Interviewer: The target is the flagellar protein FliT from Dechloromonas, possibly just one domain of it: MQTDSVLSEIDHLTLKMRDLARSEDWDALTLLENARRTLLVKIDAKAVRAPNNQALVQKIVSNNETIMHLAQNRKEDIGLLLGAFGGPNTEN

The starting design is a nanobody of 116 residues: QVQLQESGGGLVQAGGSLRLSCVASGRISDSNLMVWFRQAPGKERKFVAAIFKSNTGYAESVKGRFTISRDNAKNTVHLQMNSLKPEDTAVYYCHSADVYSDDNYWGKGTQVTVSS

In silico complex, binder last:
């Protein structure tokens, strides 16, 4: 339950970051990205791979990819690393 | 339903200080992203400062002069504005975004006027 709560918070942060990217609010996005990094340090890689969490993980990865594309199109230098979320296929 | 009310604006001489407050009618917590924006006449609304949990961020133009803080017990966010300049003249808006929902709330704004 604690791990699911952390993943849920990462999901909501990532979704809010996507909304900020779409509105070009890059300073606020960076603040949330810093907060998300703090949570990513806490997350266990086993929890990320757990079958129960796959839908949530896929949502997070998909939204993070959207943020990365929006930032690249605007030439914004924002680090959007997901660490333990990245399988070989999602971060290549 | 959350309503935000800004206060503390006014007329001040350059170099002076003001402290803005944003009071929420409902519960706000560390999970809320609280942002101050400002909008000068005829210009687009611009980011000023934000706070989320223990993290703060500032527009480059206000770093070192403005400080954002949050008092969750009073459902209040503050913006301490020091060393004010005429270019800080704007309507200042408080914005709350709940990380766990799609809810976003805006205050009605408070006027800050800095005279030279």
């Amino acid at each position: 339950m604690q791990t699911d709560s952390v993943l849920s918070e990462i999901d909501h942060l990532t979704l809010k970051m996507r909304d900020l990217a779409r509105s070009e609010d890059w300073d606020a996005l960076t603040l949330l990205e810093n907060a998300r990094r703090t949570l990513l340090v806490k997350i266990d890689a086993k929890a990320v791979r757990a079958p129960n969490n796959q839908a949530l993980v896929q949502k997070i990865v998909s939204n993070n990819e959207t943020i990365m594309h929006l930032a690249q199109n605007r030439k914004e230098d924002i680090g959007l690393l997901l660490g333990a979320f990245g399988g070989p296929n999602t971060e290549n | 339903q959350v309503q935000l009310q800004e206060s503390g604006g006014g007329l001040v001489q350059a170099g002076g200080s003001l402290r803005l407050s944003c009071v929420a009618s409902g519960r706000i917590s560390d999970s809320n992203l609280m942002v101050w924006f400002r909008q000068a006449p005829g210009k687009e609304r611009k980011f000023v400062a934000a706070i989320f949990k223990s993290n703060t961020g500032y527009a480059e133009s206000v770093k070192g002069r403005f400080t954002i803080s949050r008092d969750n017990a009073k459902n209040t966010v503050h913006l301490q504005m020091n060393s004010l300049k005429p270019e800080d003249t704007a309507v200042y808006y408080c914005h709350s975004a709940d990380v766990y929902s799609d809810d976003n709330y805006w205050g009605k704004g408070t006027q800050v006027t800095v005279s030279s």

How does it sit on the target?

Designer: It lies against a mostly helical surface. All structures and binding outcomes here are computed, not measured. Numbering runs sequentially along each chain, without an antibody scheme.

In the binder's CDR2, F52 rests on the target's L13, L31, L32 and A35, K53 forms a salt bridge with E9, and N55 meets L31. L33 in CDR1 touches the target's L32, and framework F47 covers D27 and A28. In CDR3, V99 lies against the target's H12 and L13, Y100 touches H12 and hydrogen-bonds to E9, and D98 and S101 make backbone hydrogen bonds to K16.

Interviewer: Each step is compared with the best design so far, the parent sequence. What does L33->R/Y100->H do?

Designer: It gives a far poorer predicted binder, with no reliable placement on the target. In the parent, L33 meets the target's L32 and Y100 bonds to E9. Arginine brings charge to a greasy contact, and histidine may not reach E9, but either substitution could be responsible.

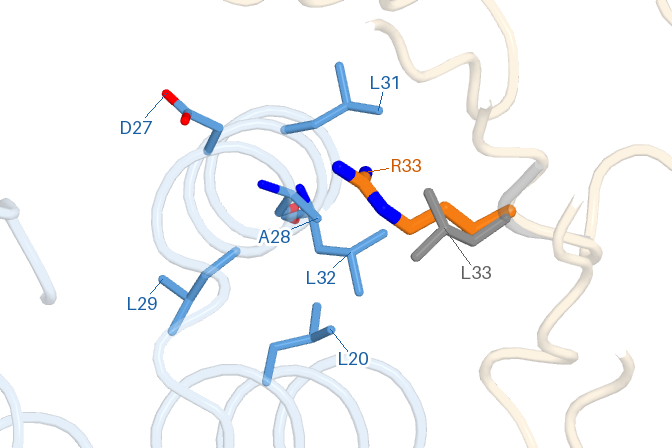
L33->R laid onto the parent's pose near the target's L20, L31 and L32, with the old side chain gray, the new one orange and target residues blue. In every panel, a dashed line is a polar contact in that particular model; only those that persist from model to model count as bonds in the text.

Interviewer: What about N55->A/G57->Y in CDR2?

Designer: By the model, this variant is much less likely to bind, and its position is uncertain. Alanine shortens a side chain that touches the target's L31, while tyrosine adds a large ring where glycine only grazes that leucine. Lost contact and crowding are both plausible.

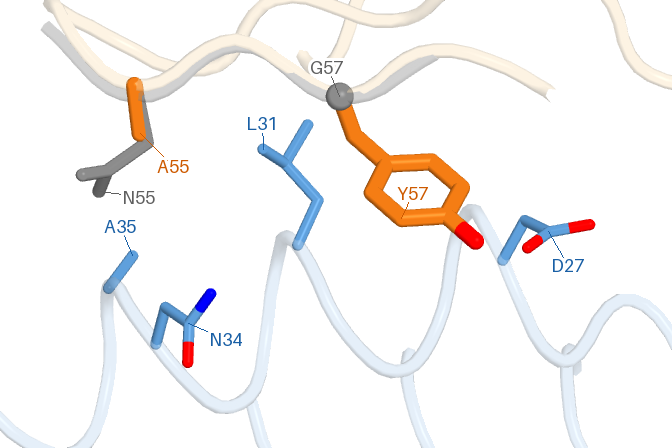
N55->A/G57->Y laid onto the parent's pose, with the target's D27, L31, N34 and A35.

Interviewer: And F52->P/T56->H?

Designer: That is a much poorer predicted binder, without a dependable pose. Proline removes the ring covering the target's leucine patch and constrains the loop. T56 hardly reaches the target's L31, so I suspect position 52, though the pair cannot establish that.

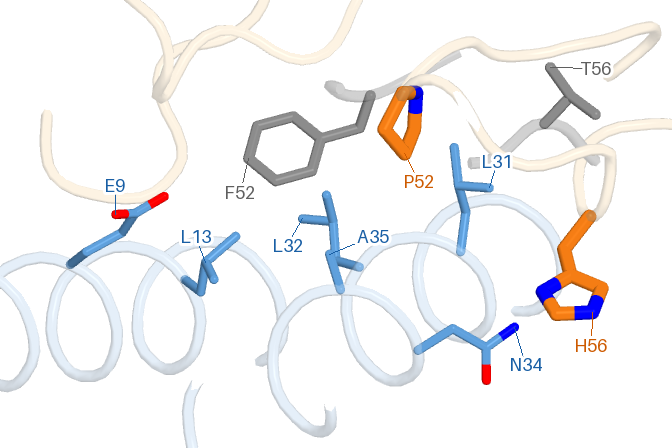
F52->P/T56->H laid onto the parent's pose, with the target's L13, L31, L32 and A35.

Interviewer: How does V99->W/Y100->Q fare in CDR3?

Designer: Binding becomes far less likely, by the model, which cannot settle on a placement. Tryptophan may be too bulky for valine's spot against the target's H12 and L13, and glutamine gives up the ring that lies along E9 and H12.

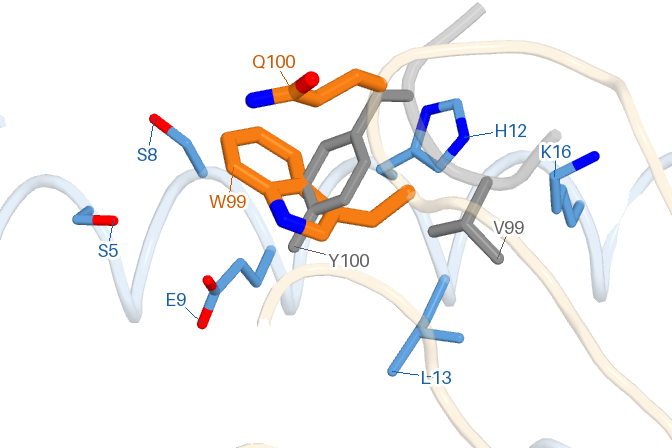
V99->W/Y100->Q with the target's E9, H12, L13 and K16.

Interviewer: What happens with A97->R alone?

Designer: The result is a far poorer predicted binder, again with no trustworthy pose. A97 just brushes the target's K16. A long, positive side chain there could crowd or repel that lysine.

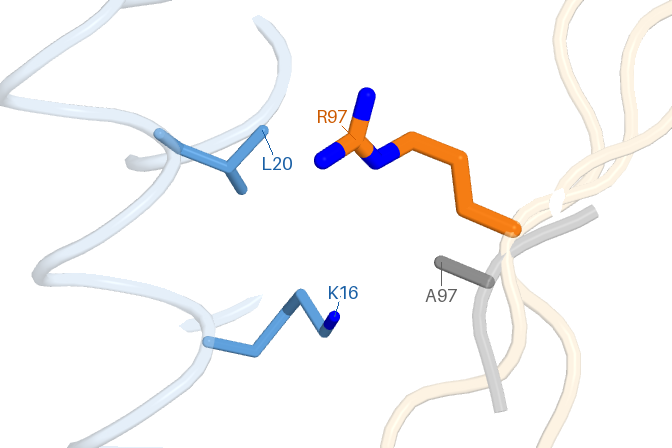
A97->R with the target's K16 and L20.

Interviewer: And L33->I/D102->P?

Designer: This pair is a poorer predicted binder, by a plain but smaller margin, and its placement is unclear. Isoleucine stays hydrophobic but branches nearer the backbone, which may alter the fit against the target's L32. D102 scarcely touches K16, yet proline could reshape CDR3.

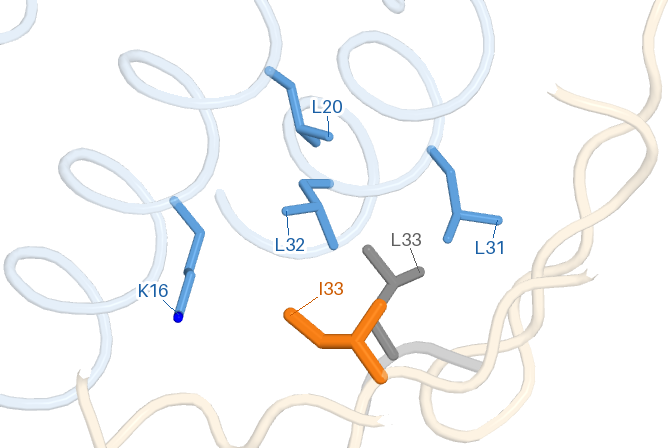
L33->I with the target's K16, L20, L31 and L32.

Interviewer: What comes of F52->M/G57->H?

Designer: The model makes it much less likely to bind and offers no firm pose. Methionine is greasy but lacks the flat ring that F52 sets against the target's leucines. Histidine also adds bulk near L31, so the cause remains open.

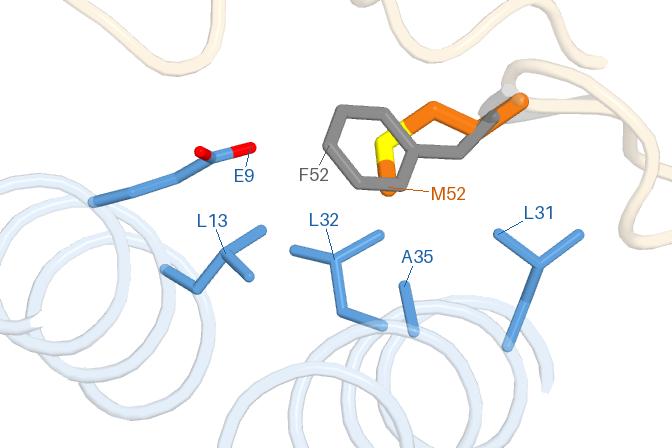
F52->M with the target's L13, L31, L32 and A35.

Interviewer: How about L33->R/Y100->F?

Designer: It is a far poorer predicted binder that cannot be placed with confidence. Phenylalanine keeps the ring but drops the hydroxyl that can bond to the target's E9. Both variants containing R33 fare badly, which casts suspicion on arginine beside the target's L32, but both also change Y100.

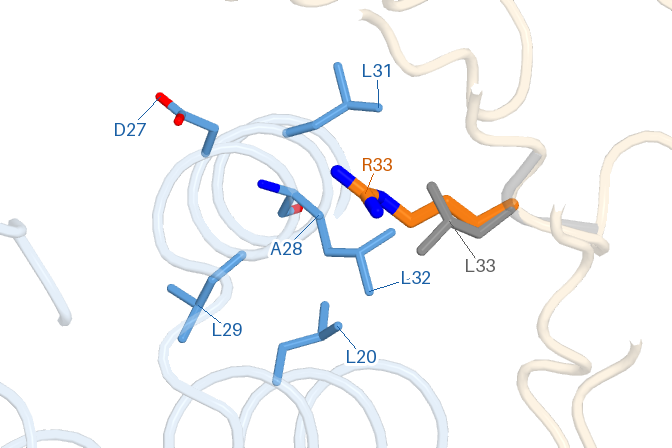
L33->R laid onto the parent's pose, with the target's L20, A28, L31 and L32.

Interviewer: What does D98->P do?

Designer: It yields a better predicted binder and becomes the parent sequence. The backbone hydrogen bond to the target's K16 is there before and after, so the contacts don't explain the gain. Proline may hold CDR3 in a suitable shape.

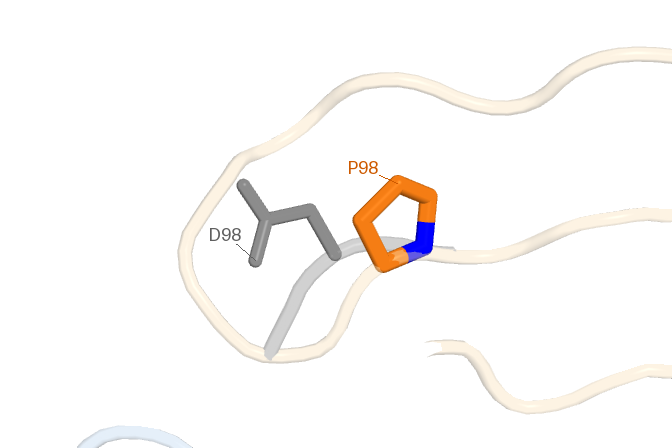
D98->P, with no target residue close enough to be drawn.

Interviewer: And N55->F on that parent?

Designer: The variant is more likely to bind, by the model, and is carried forward. Asparagine touches only the target's L31, whereas phenylalanine also reaches N34, A35 and T38. The ring probably helps by burying more of that helix face.

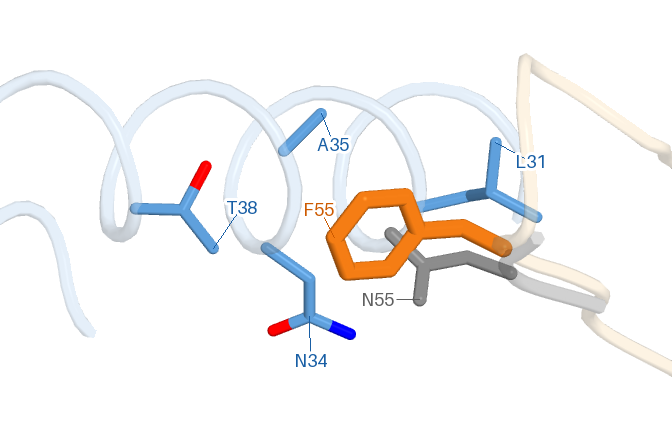
N55->F with the target's L31, N34, A35 and T38.

Interviewer: What about F55->S at the same position?

Designer: Serine makes a far poorer predicted binder, so F55 stays. Contact shrinks back to the target's L31, leaving N34, A35 and T38 uncovered. This supports the idea that a small polar side chain offers too little here.

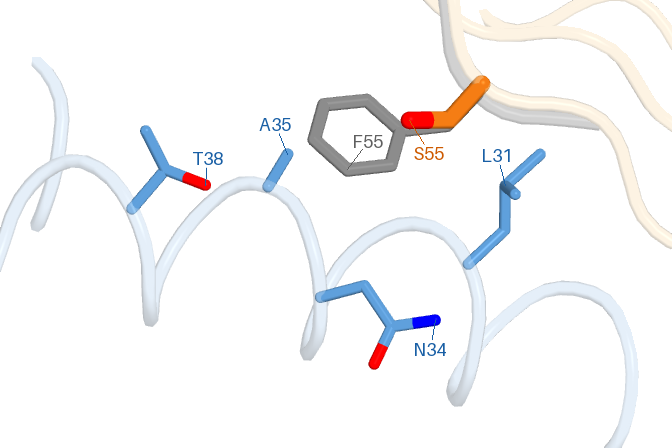
F55->S with the target's L31, N34, A35 and T38.

Interviewer: How does F52->Y/V99->I turn out?

Designer: It is a better predicted binder, and both substitutions enter the parent sequence. Tyrosine keeps the ring against the target's L13, L32 and A35, regains contact with L31, and adds a hydrogen bond to E9. Isoleucine meets H12 and L13 as valine does, with slightly more bulk.

The gain comes despite losing a salt bridge that the parent makes between its R45 and the target's D25. The new hydrogen bond is an attractive explanation, but neither substitution is seen alone.

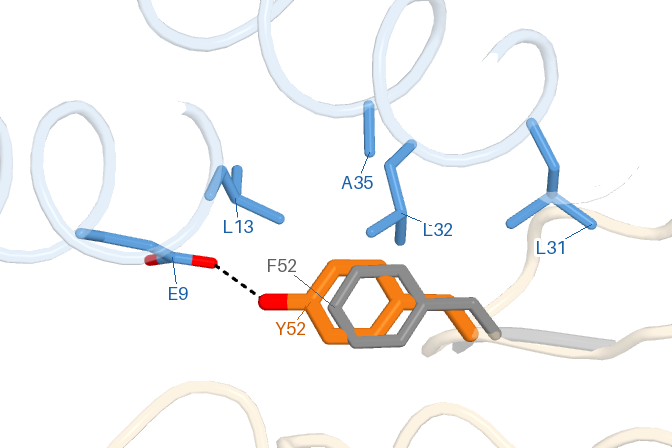
F52->Y with the target's E9, L13, L31, L32 and A35.

Interviewer: And S101->Y?

Designer: It is about as likely to bind, by the model, and the parent stands. Either residue hydrogen-bonds to the target's K16 through its backbone, and the ring finds no new partner.

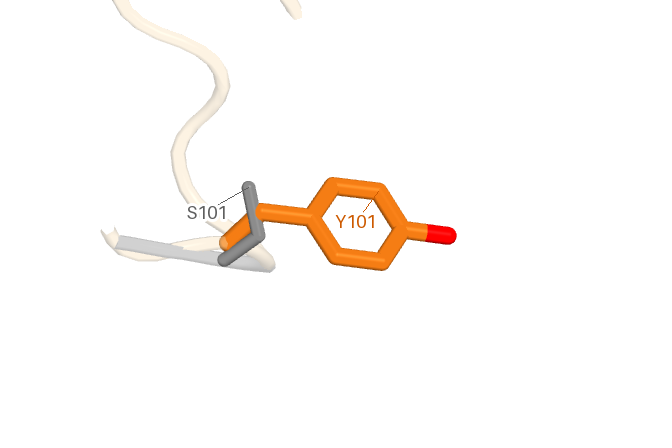
S101->Y, with no target residue near enough to be drawn.

Interviewer: What is the effect of S31->Y/G57->K?

Designer: Together they make a better predicted binder, which takes over as the parent sequence. In CDR1, S31 has no steady contact, while tyrosine reaches the target's E9. Lysine at 57 extends along the target's D27, T30 and L31, where glycine only skims L31.

Its flexible chain may fit more easily than the rings in earlier pairs, and its charge suits the acidic D27, although no salt bridge appears. Either substitution, or both, could supply the gain.

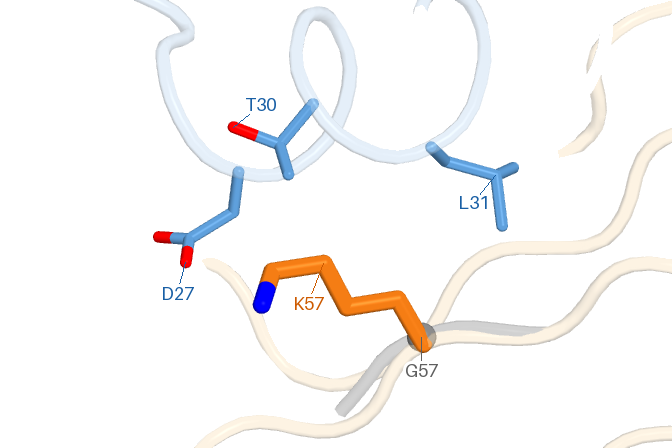
G57->K with the target's D27, T30 and L31.

Interviewer: What about I51->L/D103->N?

Designer: The pair is neither a better nor a poorer predicted binder, and is left behind. Before and after, position 51 only grazes the target's L31, and position 103 its K16. Elsewhere, the binder's Y52 picks up L31, a contact that comes and goes, and N104 gains a hydrogen bond to K16, without evident benefit.

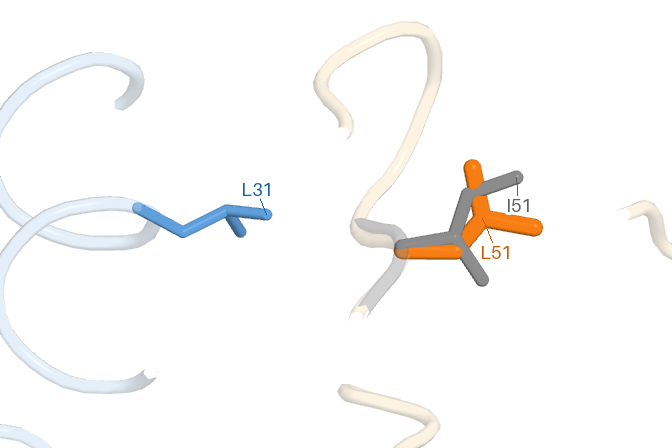
I51->L with the target's L31.

Interviewer: And D102->M?

Designer: By the model, the chance of binding is essentially unchanged, so D102 remains. Methionine stays at the fringe of the target's K16, as aspartate does, suggesting that this negative charge contributes little. The bond from the binder's N104 to K16 appears here too.

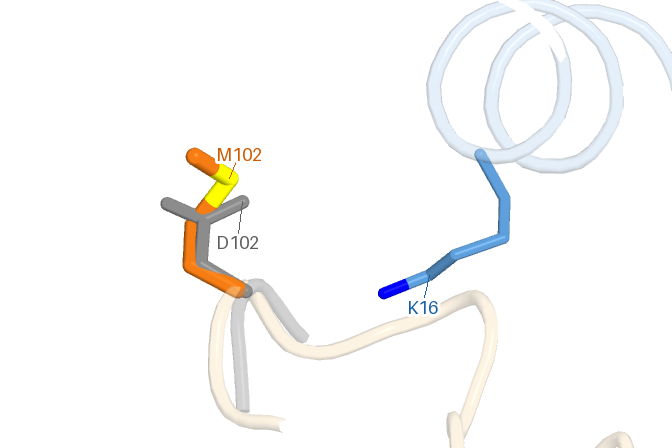
D102->M with the target's K16.

Interviewer: How does S101->R do?

Designer: It is a comparable predicted binder, and the parent is kept. The backbone bond to the target's K16 persists. With serine, tyrosine and arginine all performing alike, the side chain seems to matter little.

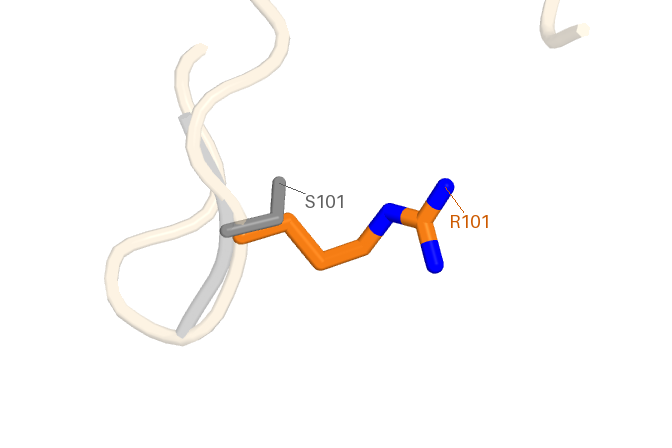
S101->R, with no target residue within drawing range.

Interviewer: What happens with I99->W?

Designer: That variant is far less likely to bind, by the model, and I99 stays. Isoleucine nestles against the target's H12, L13 and K16. Tryptophan keeps H12 but trades L13 and K16 for E9, apparently too large for the same space. This fits the earlier pair containing W99, and here the substitution acts alone.

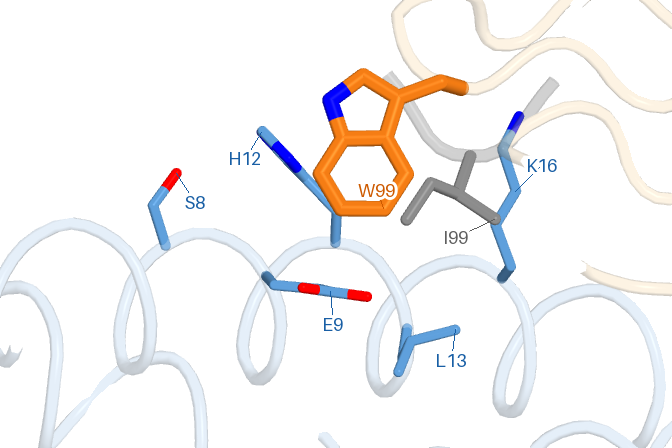
I99->W with the target's E9, H12, L13 and K16.

Interviewer: And F55->L?

Designer: Leucine gives a similar predicted binder and does not displace the parent. It holds the target's N34 and A35 but lets go of L31 and T38. Meanwhile the binder's Y52 touches L31 and F37 reaches D25, perhaps compensating. Set beside asparagine and serine, this suggests that hydrophobic bulk matters more than aromaticity at 55.

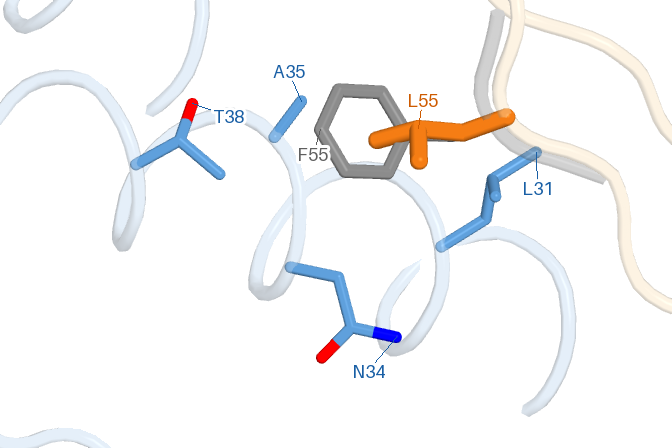
F55->L with the target's L31, N34, A35 and T38.

Interviewer: Which design is best overall?

Designer: The one carrying S31->Y/F52->Y/N55->F/G57->K/D98->P/V99->I. It is a far better predicted binder than the start, with a confidently modelled interface.

Its sequence is: QVQLQESGGGLVQAGGSLRLSCVASGRISDYNLMVWFRQAPGKERKFVAAIYKSFTKYAESVKGRFTISRDNAKNTVHLQMNSLKPEDTAVYYCHSAPIYSDDNYWGKGTQVTVSS

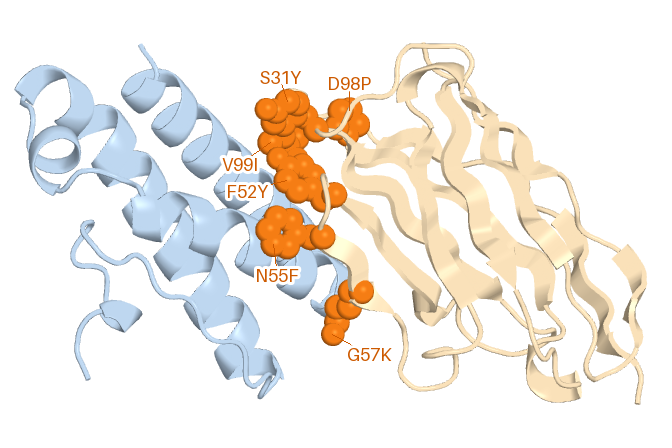
The whole final complex, with the target pale blue, the binder pale orange and side chains that differ from the start as orange spheres.

Interviewer: So what does this target want from a binder?

Designer: The predictions favor hydrophobic cover for its helices, with polar partners for E9 and K16. On the binder, that means tyrosine at 52, lying over the target's L13, L32 and A35 and joining K53 in bonding to E9. Position 55 needs a sizable hydrophobe, phenylalanine or leucine, against N34 and A35. Position 99 suits a compact branched residue beside H12 and L13, and proline is favored at 98, whose backbone bonds to K16.

The binder's Y31 and K57 widen the interface, though their support comes only as a pair. L33, against the target's L20 and L32, and Y100, against H12, are safest retained, although neither is changed alone. Position 101 tolerates varied side chains, and 102 accepts methionine.

The predictions argue against tryptophan at 99, arginine at 97 and serine at 55. With less certainty, because the evidence comes from pairs, they also disfavor arginine at 33, losing the ring at 52 and adding one at 57.